The starting design is a 72-residue, three-helix minibinder aimed at a bacterial cupin domain-containing protein, and it has no well-defined position on that target. Every structure and binding outcome here is computed, and none has been measured.

Target sequence: MRLITQFLSFCTSLAFLITPFSIMAESGSTAGVNVEKLLETEQSWDGVFYKRYPKGTPQISVLKITVAPNTALAWHEHPIPNAGYVLSGRLTVENKTTGEKRLLKAGEVLAEMVDGAHRGYTGKEGVMLVVFYAGQKGIPLSTPAE

Starting design: QQSESEDAMKQQFQIAQASMGDMSAAQLREYAKKFMKIAKKEGVSEKNLKFYAEFFRQAIEKAAEREKKEQQ

Structure prediction before any mutation:
């Protein structure tokens, strides 16, 4: 039981930095299975390192979010790690403090900011995305930001 | 400018409602306090501020009643 958590940490990107063969990621298909790694990171999209997963009772949430064209969401923060996958359309995410922006298109994945103010907004094309939250019971998925 | 800020706060409110059911009364009070502070700063109308305040009051009462029941 306890060895499973240690096994998962063994797959950190540190080994990737040491070997020259890690320059190129390779996707493959064998026996009716195709695997494509869409995200693996210790940092949010703006380059800030995640600190830790929540310590309390785990609560996974998955939201399907549809945002109409020409819509800006409020500035907010997440107290827990989360990642978003764009099903269709486009979404621009913006870091309030730095002004840094990133455009996401269908099929792309975002490692979202934790404890930092940000928002998403759409242009002429709306967006539909699925967001996975690695949360804790009793902690909100997002909070308003000043 | 004000209508955009009000729409953004309404959208944030709608998303937040999905996650409120598990919050304690204490957590809801802190959440509501922060939400109302930002809504006022963003110039949300008095009508909508009153609506949000009443919603949070009722949600907090519901959470408090659940917690009291669990202690019995």
């Amino acid at each position: 039981m306890r060895l499973i958590t240690q096994f998962l940490s063994f797959c950190t990107s540190l080994a990737f930095l040491i070997t020259p063969f890690s320059i190129m990621a390779e996707s493959g298909s064998t026996a009716g299975v195709n695997v494509e790694k869409l995200l693996e990171t210790e940092q949010s999209w703006d380059g800030v390192f995640y600190k830790r997963y929540p310590k309390g009772t785990p609560q996974i949430s998955v939201l399907k979010i549809t945002v109409a064209p020409n819509t800006a969401l409020a500035w907010h923060e997440h107290p827990i790690p989360n990642a978003g996958y764009v099903l269709s359309g486009r979404l621009t995410v913006e870091n309030k403090t730095t002004g840094e922006k990133r455009l996401l298109k269908a099929g792309e994945v975002l490692a979202e900011m934790v404890d930092g103010a940000h928002r998403g907004y759409t242009g002429k094309e709306g967006v539909m995305l699925v967001v996975f939250y690695a949360g804790q019971k009793g902690i909100p998925l997002s909070t308003p930001a000043e | 400018q004000q209508s955009e800020s009000e729409d953004a706060m309404k959208q944030q409110f709608q998303i937040a409602q999905a996650s409120m059911g598990d919050m304690s009364a204490a957590q809801l009070r802190e959440y509501a306090k922060k939400f109302m502070k930002i809504a006022k700063k963003e110039g949300v109308s008095e009508k909508n501020l009153k609506f949000y305040a009443e919603f949070f009051r009722q949600a907090i009462e519901k959470a408090a009643e659940r917690e009291k029941k669990e202690q019995q």

Each mutant is compared with the parent sequence, meaning the best design so far. All changes are in the binder.

## Mutant 1

I38K/K68E puts a charge into helix 2 and reverses one in helix 3. With the parent unplaced, neither old residue has contacts to assign. The mutant is expected to be a weaker binder. It also fails to settle on the target, so the contacts offer no explanation.

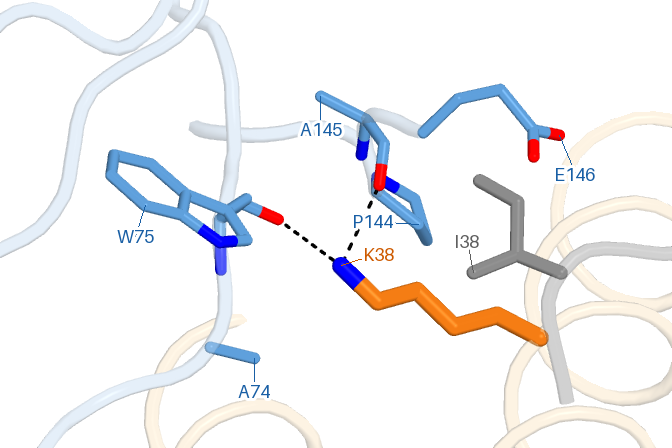
I38K near target A74, W75 and P144–E146, with the old side chain gray, the new one orange and target residues blue. Each close-up shows one of several predicted models, with close polar atoms joined by dashes; only those that persist from model to model count as bonds in the text.

## Mutant 2

A8G/Q27M/I38V changes one residue in helix 1 and two in helix 2, again without known contacts. This is a predicted gain, and it becomes the parent sequence. The binder now has a defined position: V38 rests on target P144 and E146, while G8 grazes target A72–A74 and M27 grazes target G138–P140. Smaller residues at 8 and 38 may let the helices approach these loops, though no single change can take the credit.

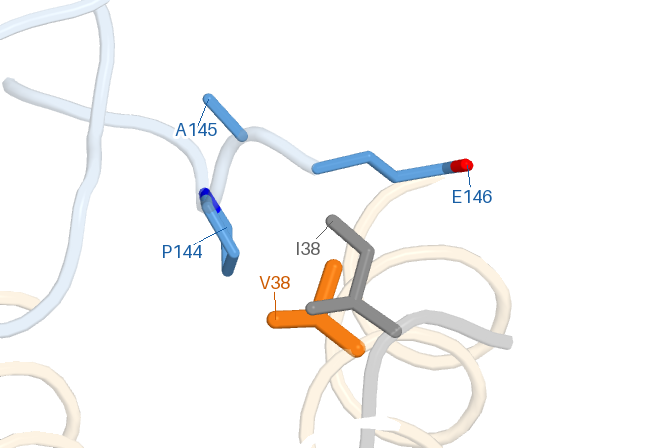
I38V beside target P144, A145 and E146.

## Mutant 3

M9S/D22L alters helix 1, where M9 lies against target A74, and D22 hydrogen-bonds to target Q59 and contacts K137. A loss is predicted, and the binder can no longer be placed reliably. Serine offers less nonpolar surface and leucine cannot make the side-chain hydrogen bond, so either could be responsible.

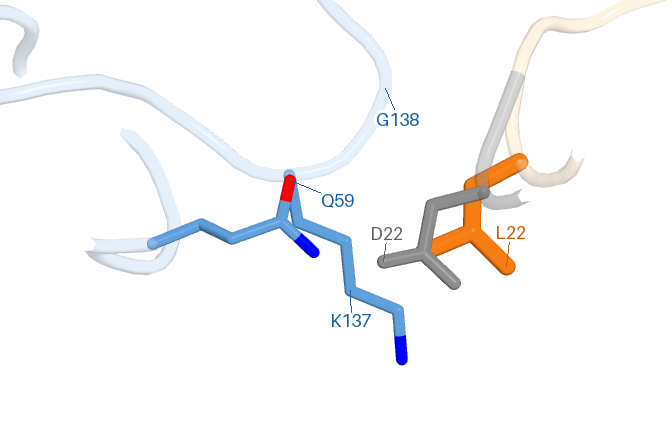
D22L with target Q59, K137 and G138.

## Mutant 4

In Q11N/Q12R/D22E, the old Q11 touches target L73, Q12 lies on target H76 and hydrogen-bonds to S142, and D22 meets target Q59 and K137. The mutant is expected to be a much weaker binder. No clear binding mode remains. Arginine may fit poorly near target H76, or the altered lengths at 11 and 22 may spoil their contacts.

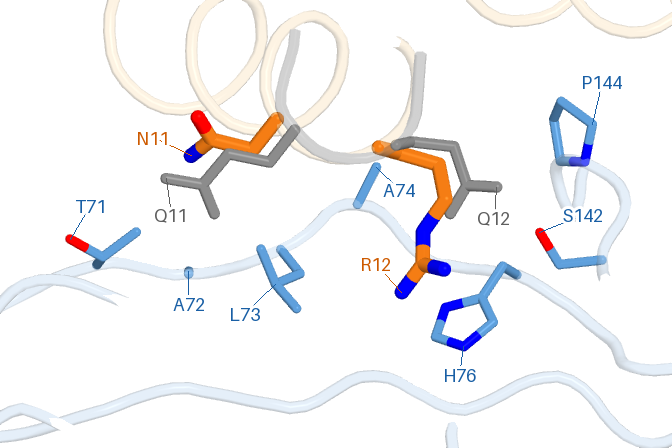
Q12R and Q11N near target T71–A74, H76, S142 and P144.

## Mutant 5

F35V/K37T shortens two helix 2 residues: F35, which sits on target P144, and K37, which forms a salt bridge with target E146. The predicted loss is large, with no dependable placement. Aromatic rings pack well on proline, and threonine has no charge to pair with glutamate, so both contacts probably suffer. Both replacements are also beta-branched, which tends to destabilize helices.

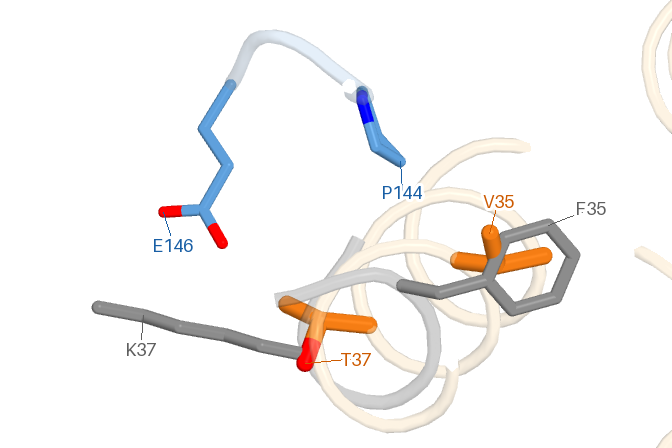
F35V and K37T with target P144 and E146.

## Mutant 6

Q12Y/S19F puts two rings on helix 1, where Q12 contacts target H76 and S142, and S19 touches target L141. The result is a large predicted gain, and both changes are carried forward.

Y12 lies against target A74, H76, S142 and P144, hydrogen-bonding to S142 and to the backbone of S142 and T143. F19 covers target P140–S142. Binder G8 gains a backbone-to-backbone hydrogen bond with target A74, I15 takes over target L73 as Q11 moves to target T71, and D22 lets go of target Q59 and K137. Tyrosine plausibly suits its site by adding a broad ring while keeping a polar tip, although the two changes are not tested separately.

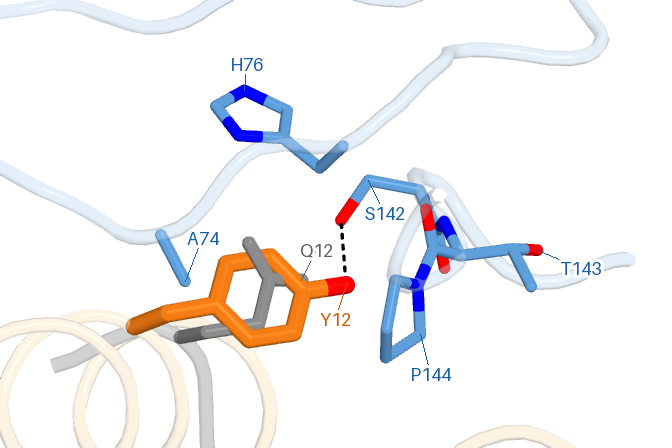
Q12Y among target A74, H76 and S142–P144.

## Mutant 7

G8A/Y12E/F19L changes the glycine bonded to target A74, the tyrosine beside target H76 and S142–P144, and the phenylalanine over target P140–S142. Much weaker binding is expected, and the binder loses its defined position. Removing both rings, and putting a charge in place of one, is the likely cause.

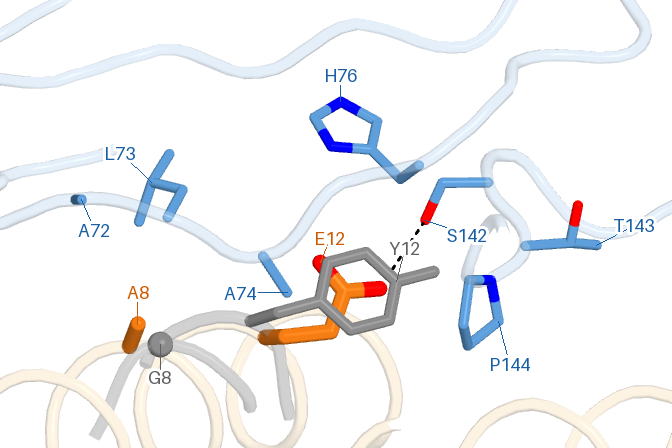
Y12E and G8A near target A72–A74, H76 and S142–P144.

## Mutant 8

Before D7R/F19N/M23L, D7 has no consistent partner, F19 covers target P140–S142, and M23, in the loop after helix 1, touches target P140. This brings a large predicted loss. N19 keeps only target L141, and G8 loses its bond to target A74. Those losses may outweigh the additions: L23 spreads over target G138–P140, R7 brushes target N70, and D22 regains its bond to target Q59.

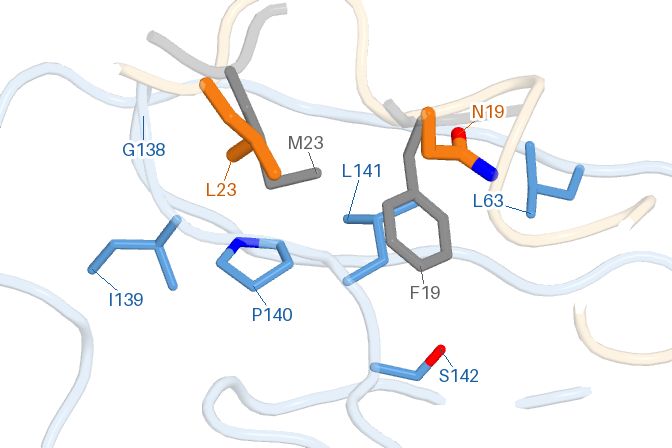
F19N and M23L with target L63 and G138–S142.

## Mutant 9

M9V/F19W/Y31L swaps three packing residues: M9 on target A74, F19 on target P140–S142, and Y31 on target P140, T143 and P144. The mutant is expected to bind much more weakly. W19 keeps the same partners, but V9 hardly reaches target A74 and L31 retains only target T143. Thinner packing at 9 and 31 is a plausible cause, despite added contacts from Q11 to target L73 and Y12 to target T143.

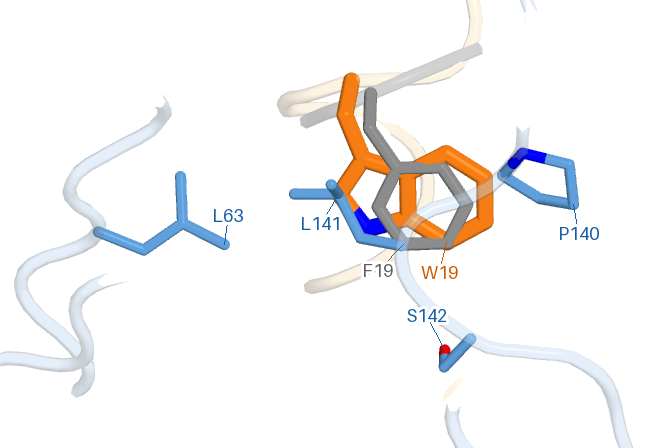
F19W beside target L63 and P140–S142.

## Mutant 10

F19V/M27L replaces the ring over target P140–S142 and a methionine resting on target G138 and I139. The prediction is a loss. V19 contacts only target L141, with a backbone hydrogen bond, and L27 just skims the methionine's partners. D22 bonds to the backbone of target G138, but Y12 loses packing on target S142, and I15 leaves target I65 and L73. Helix 1 may be seated less snugly.

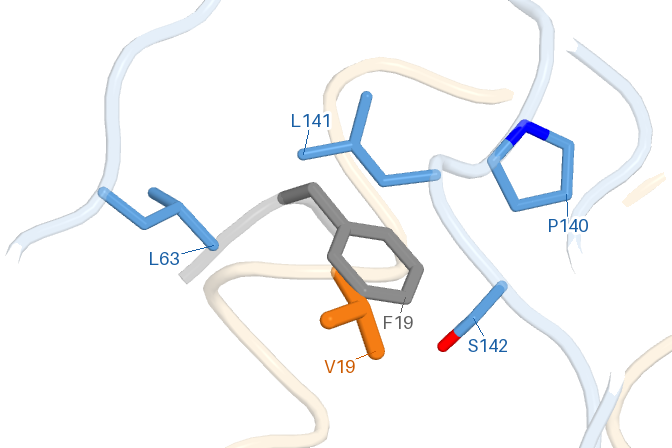
F19V beside target L63 and P140–S142.

## Mutant 11

M9F/K37R/E67D changes M9, on target A74, and K37, paired with target E146, along with E67, which has no lasting target contact. This is expected to be a stronger binder and becomes the parent sequence. F9 spans target A74 and P144, R37 keeps the salt bridge, and D67 stays clear. Binder K34 also gains a salt bridge with target E77. A ring bridging two target loops may help, as may the added charge pair.

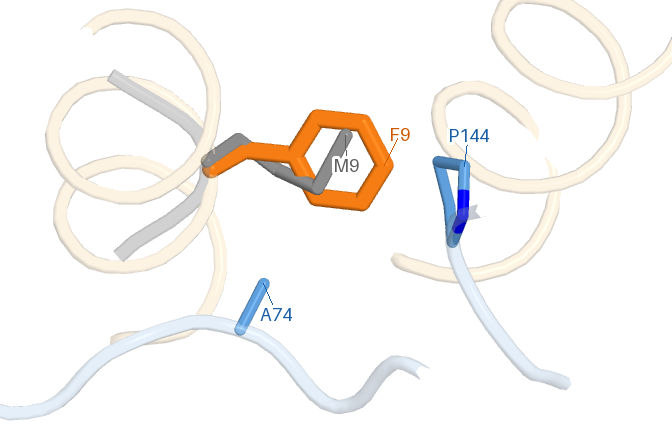
M9F with target A74 and P144.

## Mutant 12

G8W/F19I/K34H changes G8, bonded to target A74, F19, over target P140–S142, and K34, which pairs with target E77 and touches T143. A large loss is predicted, and the binder's placement becomes uncertain. Tryptophan probably crowds the close backbone approach, while a short, mostly neutral histidine would replace lysine poorly. Losing the ring at 19 may add to this.

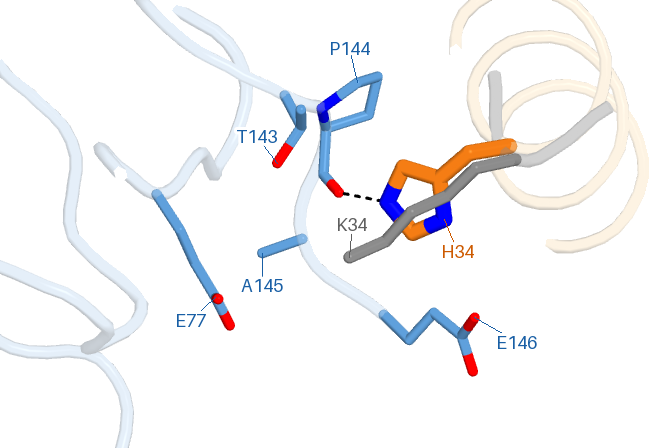
K34H near target E77 and T143–E146.

## Mutant 13

Q2L/G8A changes Q2, which has no regular partner, and adds a methyl to the glycine bonded to target A74. Predicted binding is about the same, so the parent sequence stays. L2 remains off the interface. A8 keeps the backbone bond and nestles against target L73 and A74, and Y12 also reaches target A74. There appears to be room for a methyl here.

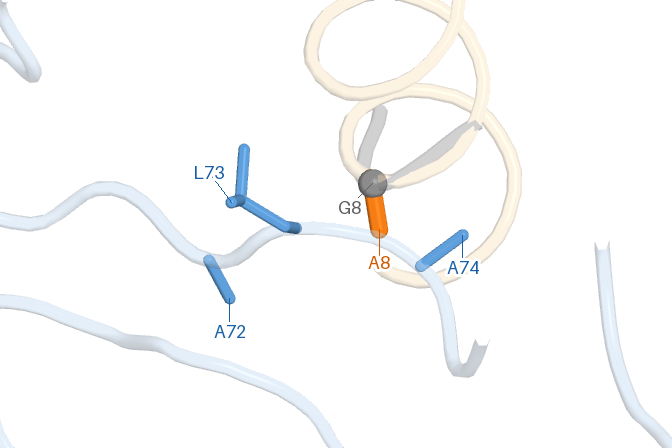
G8A beside target A72, L73 and A74.

## Mutant 14

In E6D/A18T, the old E6 makes no steady contact and A18 lies against target L63. The pair gives a predicted gain and is carried forward. D6 remains free of the target, T18 only brushes target L63, and M27 loses its packing on target G138. The contacts do not explain this improvement.

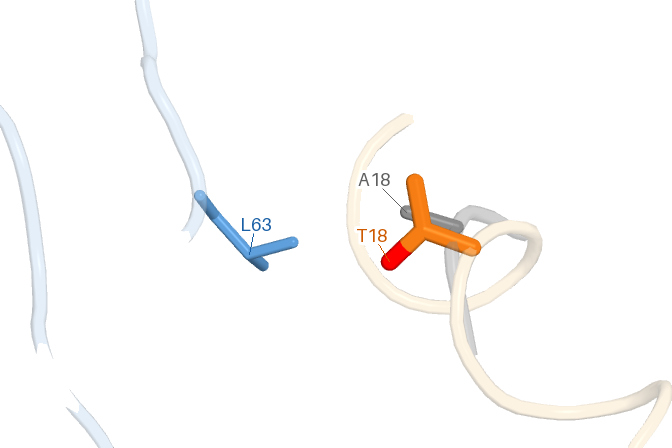
A18T next to target L63.

## Mutant 15

F19N/D22S/M23L changes F19, over target P140–S142, D22, now only grazing target Q59 and G138, and M23, on target P140. Expected binding is essentially unchanged, and the parent sequence is kept. N19 holds only target L141, S22 stays marginal, and Y12 loses its bond to the backbone of target S142. New packing may compensate: L23 covers target G138–P140, M27 reaches target P140, and Y12 touches target A74.

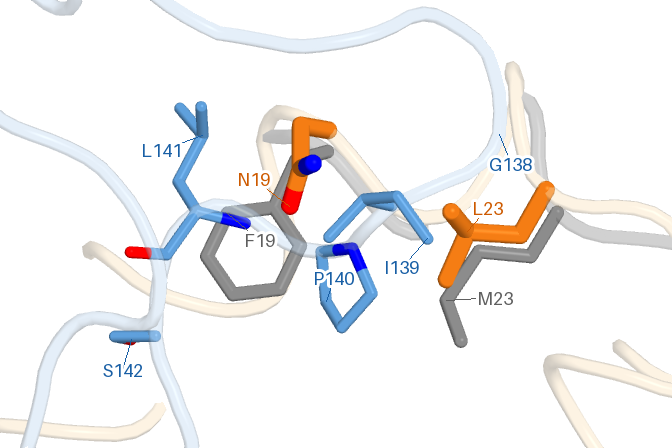
F19N and M23L along target G138–S142.

## Mutant 16

D22S/M23L repeats the changes near target Q59, G138 and P140 while leaving F19 in place. Neither a gain nor a loss is predicted, and the pair is not adopted. S22 has no steady partner, L23 sits on target G138 and P140, and M27 also meets target P140. Since this differs from mutant 15 only at 19, the ring there seems dispensable in this background.

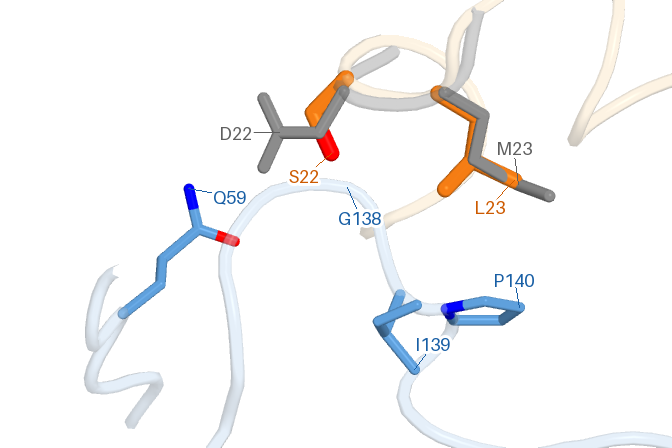
M23L and D22S with target Q59 and G138–P140.

## Mutant 17

E4P/F19N/Y31F changes E4, which is off the interface, F19, over target P140–S142, and Y31, on target P140 and T143. The mutant is expected to be a far weaker binder.

P4 stays off the target, N19 touches target P140 and L141, and F31 shifts to target T143 and P144. Q11 gains hydrogen bonds to target T71 and the A68 backbone, and Y12 touches target A74. However, F9 leaves target P144, Y12 loses its bond to the target S142 backbone, and K34 parts from target E77. Proline in helix 1 or the missing hydroxyl at 31 may shift the interface, perhaps together with F19N.

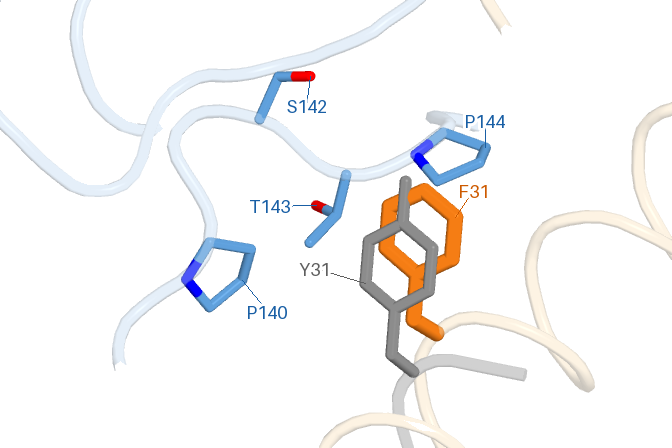
Y31F near target P140 and S142–P144.

## Mutant 18

D7R/F19N/K69L changes D7, which brushes target A72, F19, over target P140–S142, and K69, which has no consistent contact. The outcome is a predicted loss. R7 hydrogen-bonds to the backbone of target N70, and L69 stays clear. As in mutant 15, N19 keeps only target L141, and Y12 gains target A74 but loses its bond to the target S142 backbone. The extra packing from L23 is absent, which may matter, though L23 does not rescue mutant 8. D7R, shared with that mutant, could also contribute.

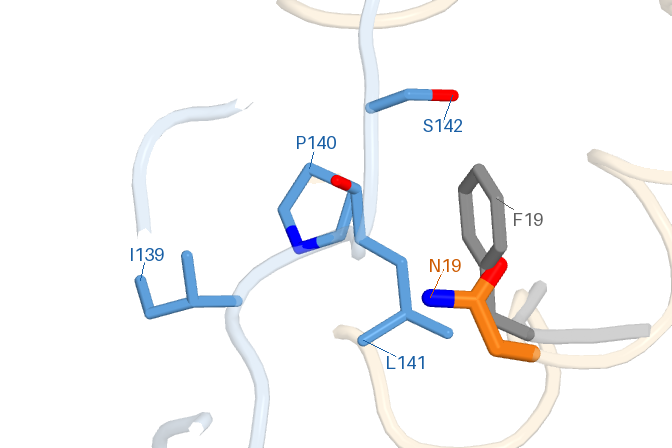
F19N beside target I139–S142.

## Mutant 19

G8F/Y12A enlarges the residue bonded to target A74 and trims the one against target H76, S142 and P144. Binding is predicted to be much weaker, with no convincing placement. Alanine cannot supply tyrosine's ring or hydroxyl, and phenylalanine is probably too bulky at 8. Either might be enough.

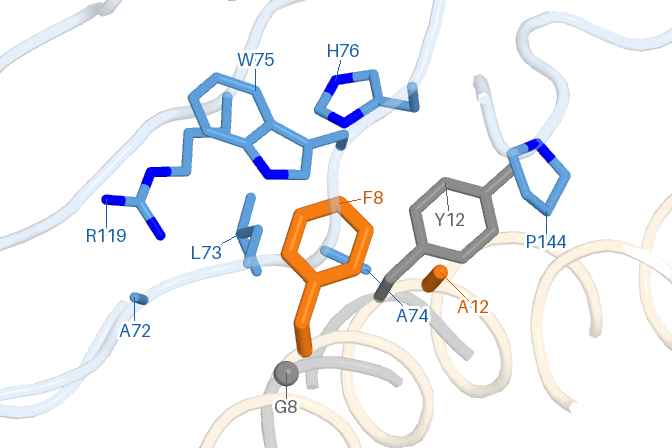
Y12A and G8F laid onto the parent's pose, near target A72–H76, R119 and P144.

## The best design

Mutant 14 is the best overall and is expected to be a much stronger binder than the start, with a confidently modelled interface. It carries E6D/A8G/M9F/Q12Y/A18T/S19F/Q27M/K37R/I38V/E67D.

Final sequence: QQSESDDGFKQYFQIAQTFMGDMSAAMLREYAKKFMRVAKKEGVSEKNLKFYAEFFRQAIEKAAERDKKEQQ

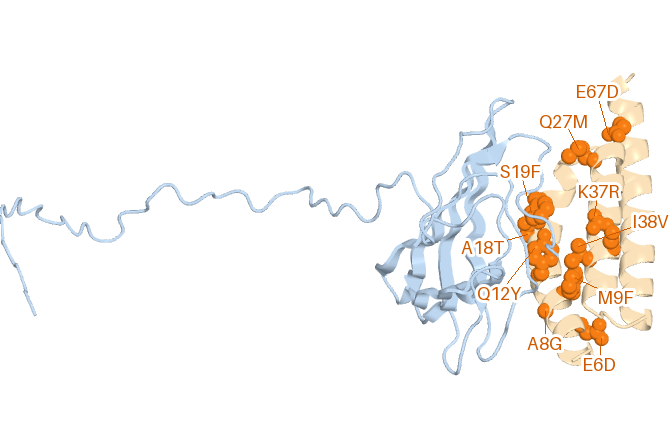
The final complex, with the target pale blue, the binder pale orange and side chains that differ from the start as orange spheres.

## What this target wants

The predictions favor two helices gripping a site made mostly of loops, chiefly target T71–E77 and P140–E146. On helix 1, they favor glycine or alanine at 8, where the backbone bonds to target A74, and tyrosine at 12, which packs on target H76 and P144 and hydrogen-bonds to S142. Nonpolar residues fill in around these, with F9 spanning target A74 and P144, and I15 on target I65 and L73. Phenylalanine is the best-supported choice at 19, over target P140–S142, although asparagine matches it in one background.

On helix 2, the favored design sets Y31 and F35 against target P140 and P144 respectively, and a compact V38 against target P144–E146. Complementary charges complete the interface: K34 pairs with target E77, R37 and K41 with target E146, and E42 with target K96. Positions 15, 41 and 42 are never varied, so their roles rest on modelled contacts alone.

The predictions disfavor mutants that put bulk at 8, replace the tyrosine at 12, shrink the packing residues at 9, 31 or 35, or remove the positive charge at 34 or 37. Each of these changes comes with others, so they are best read as likely risks rather than separate rules.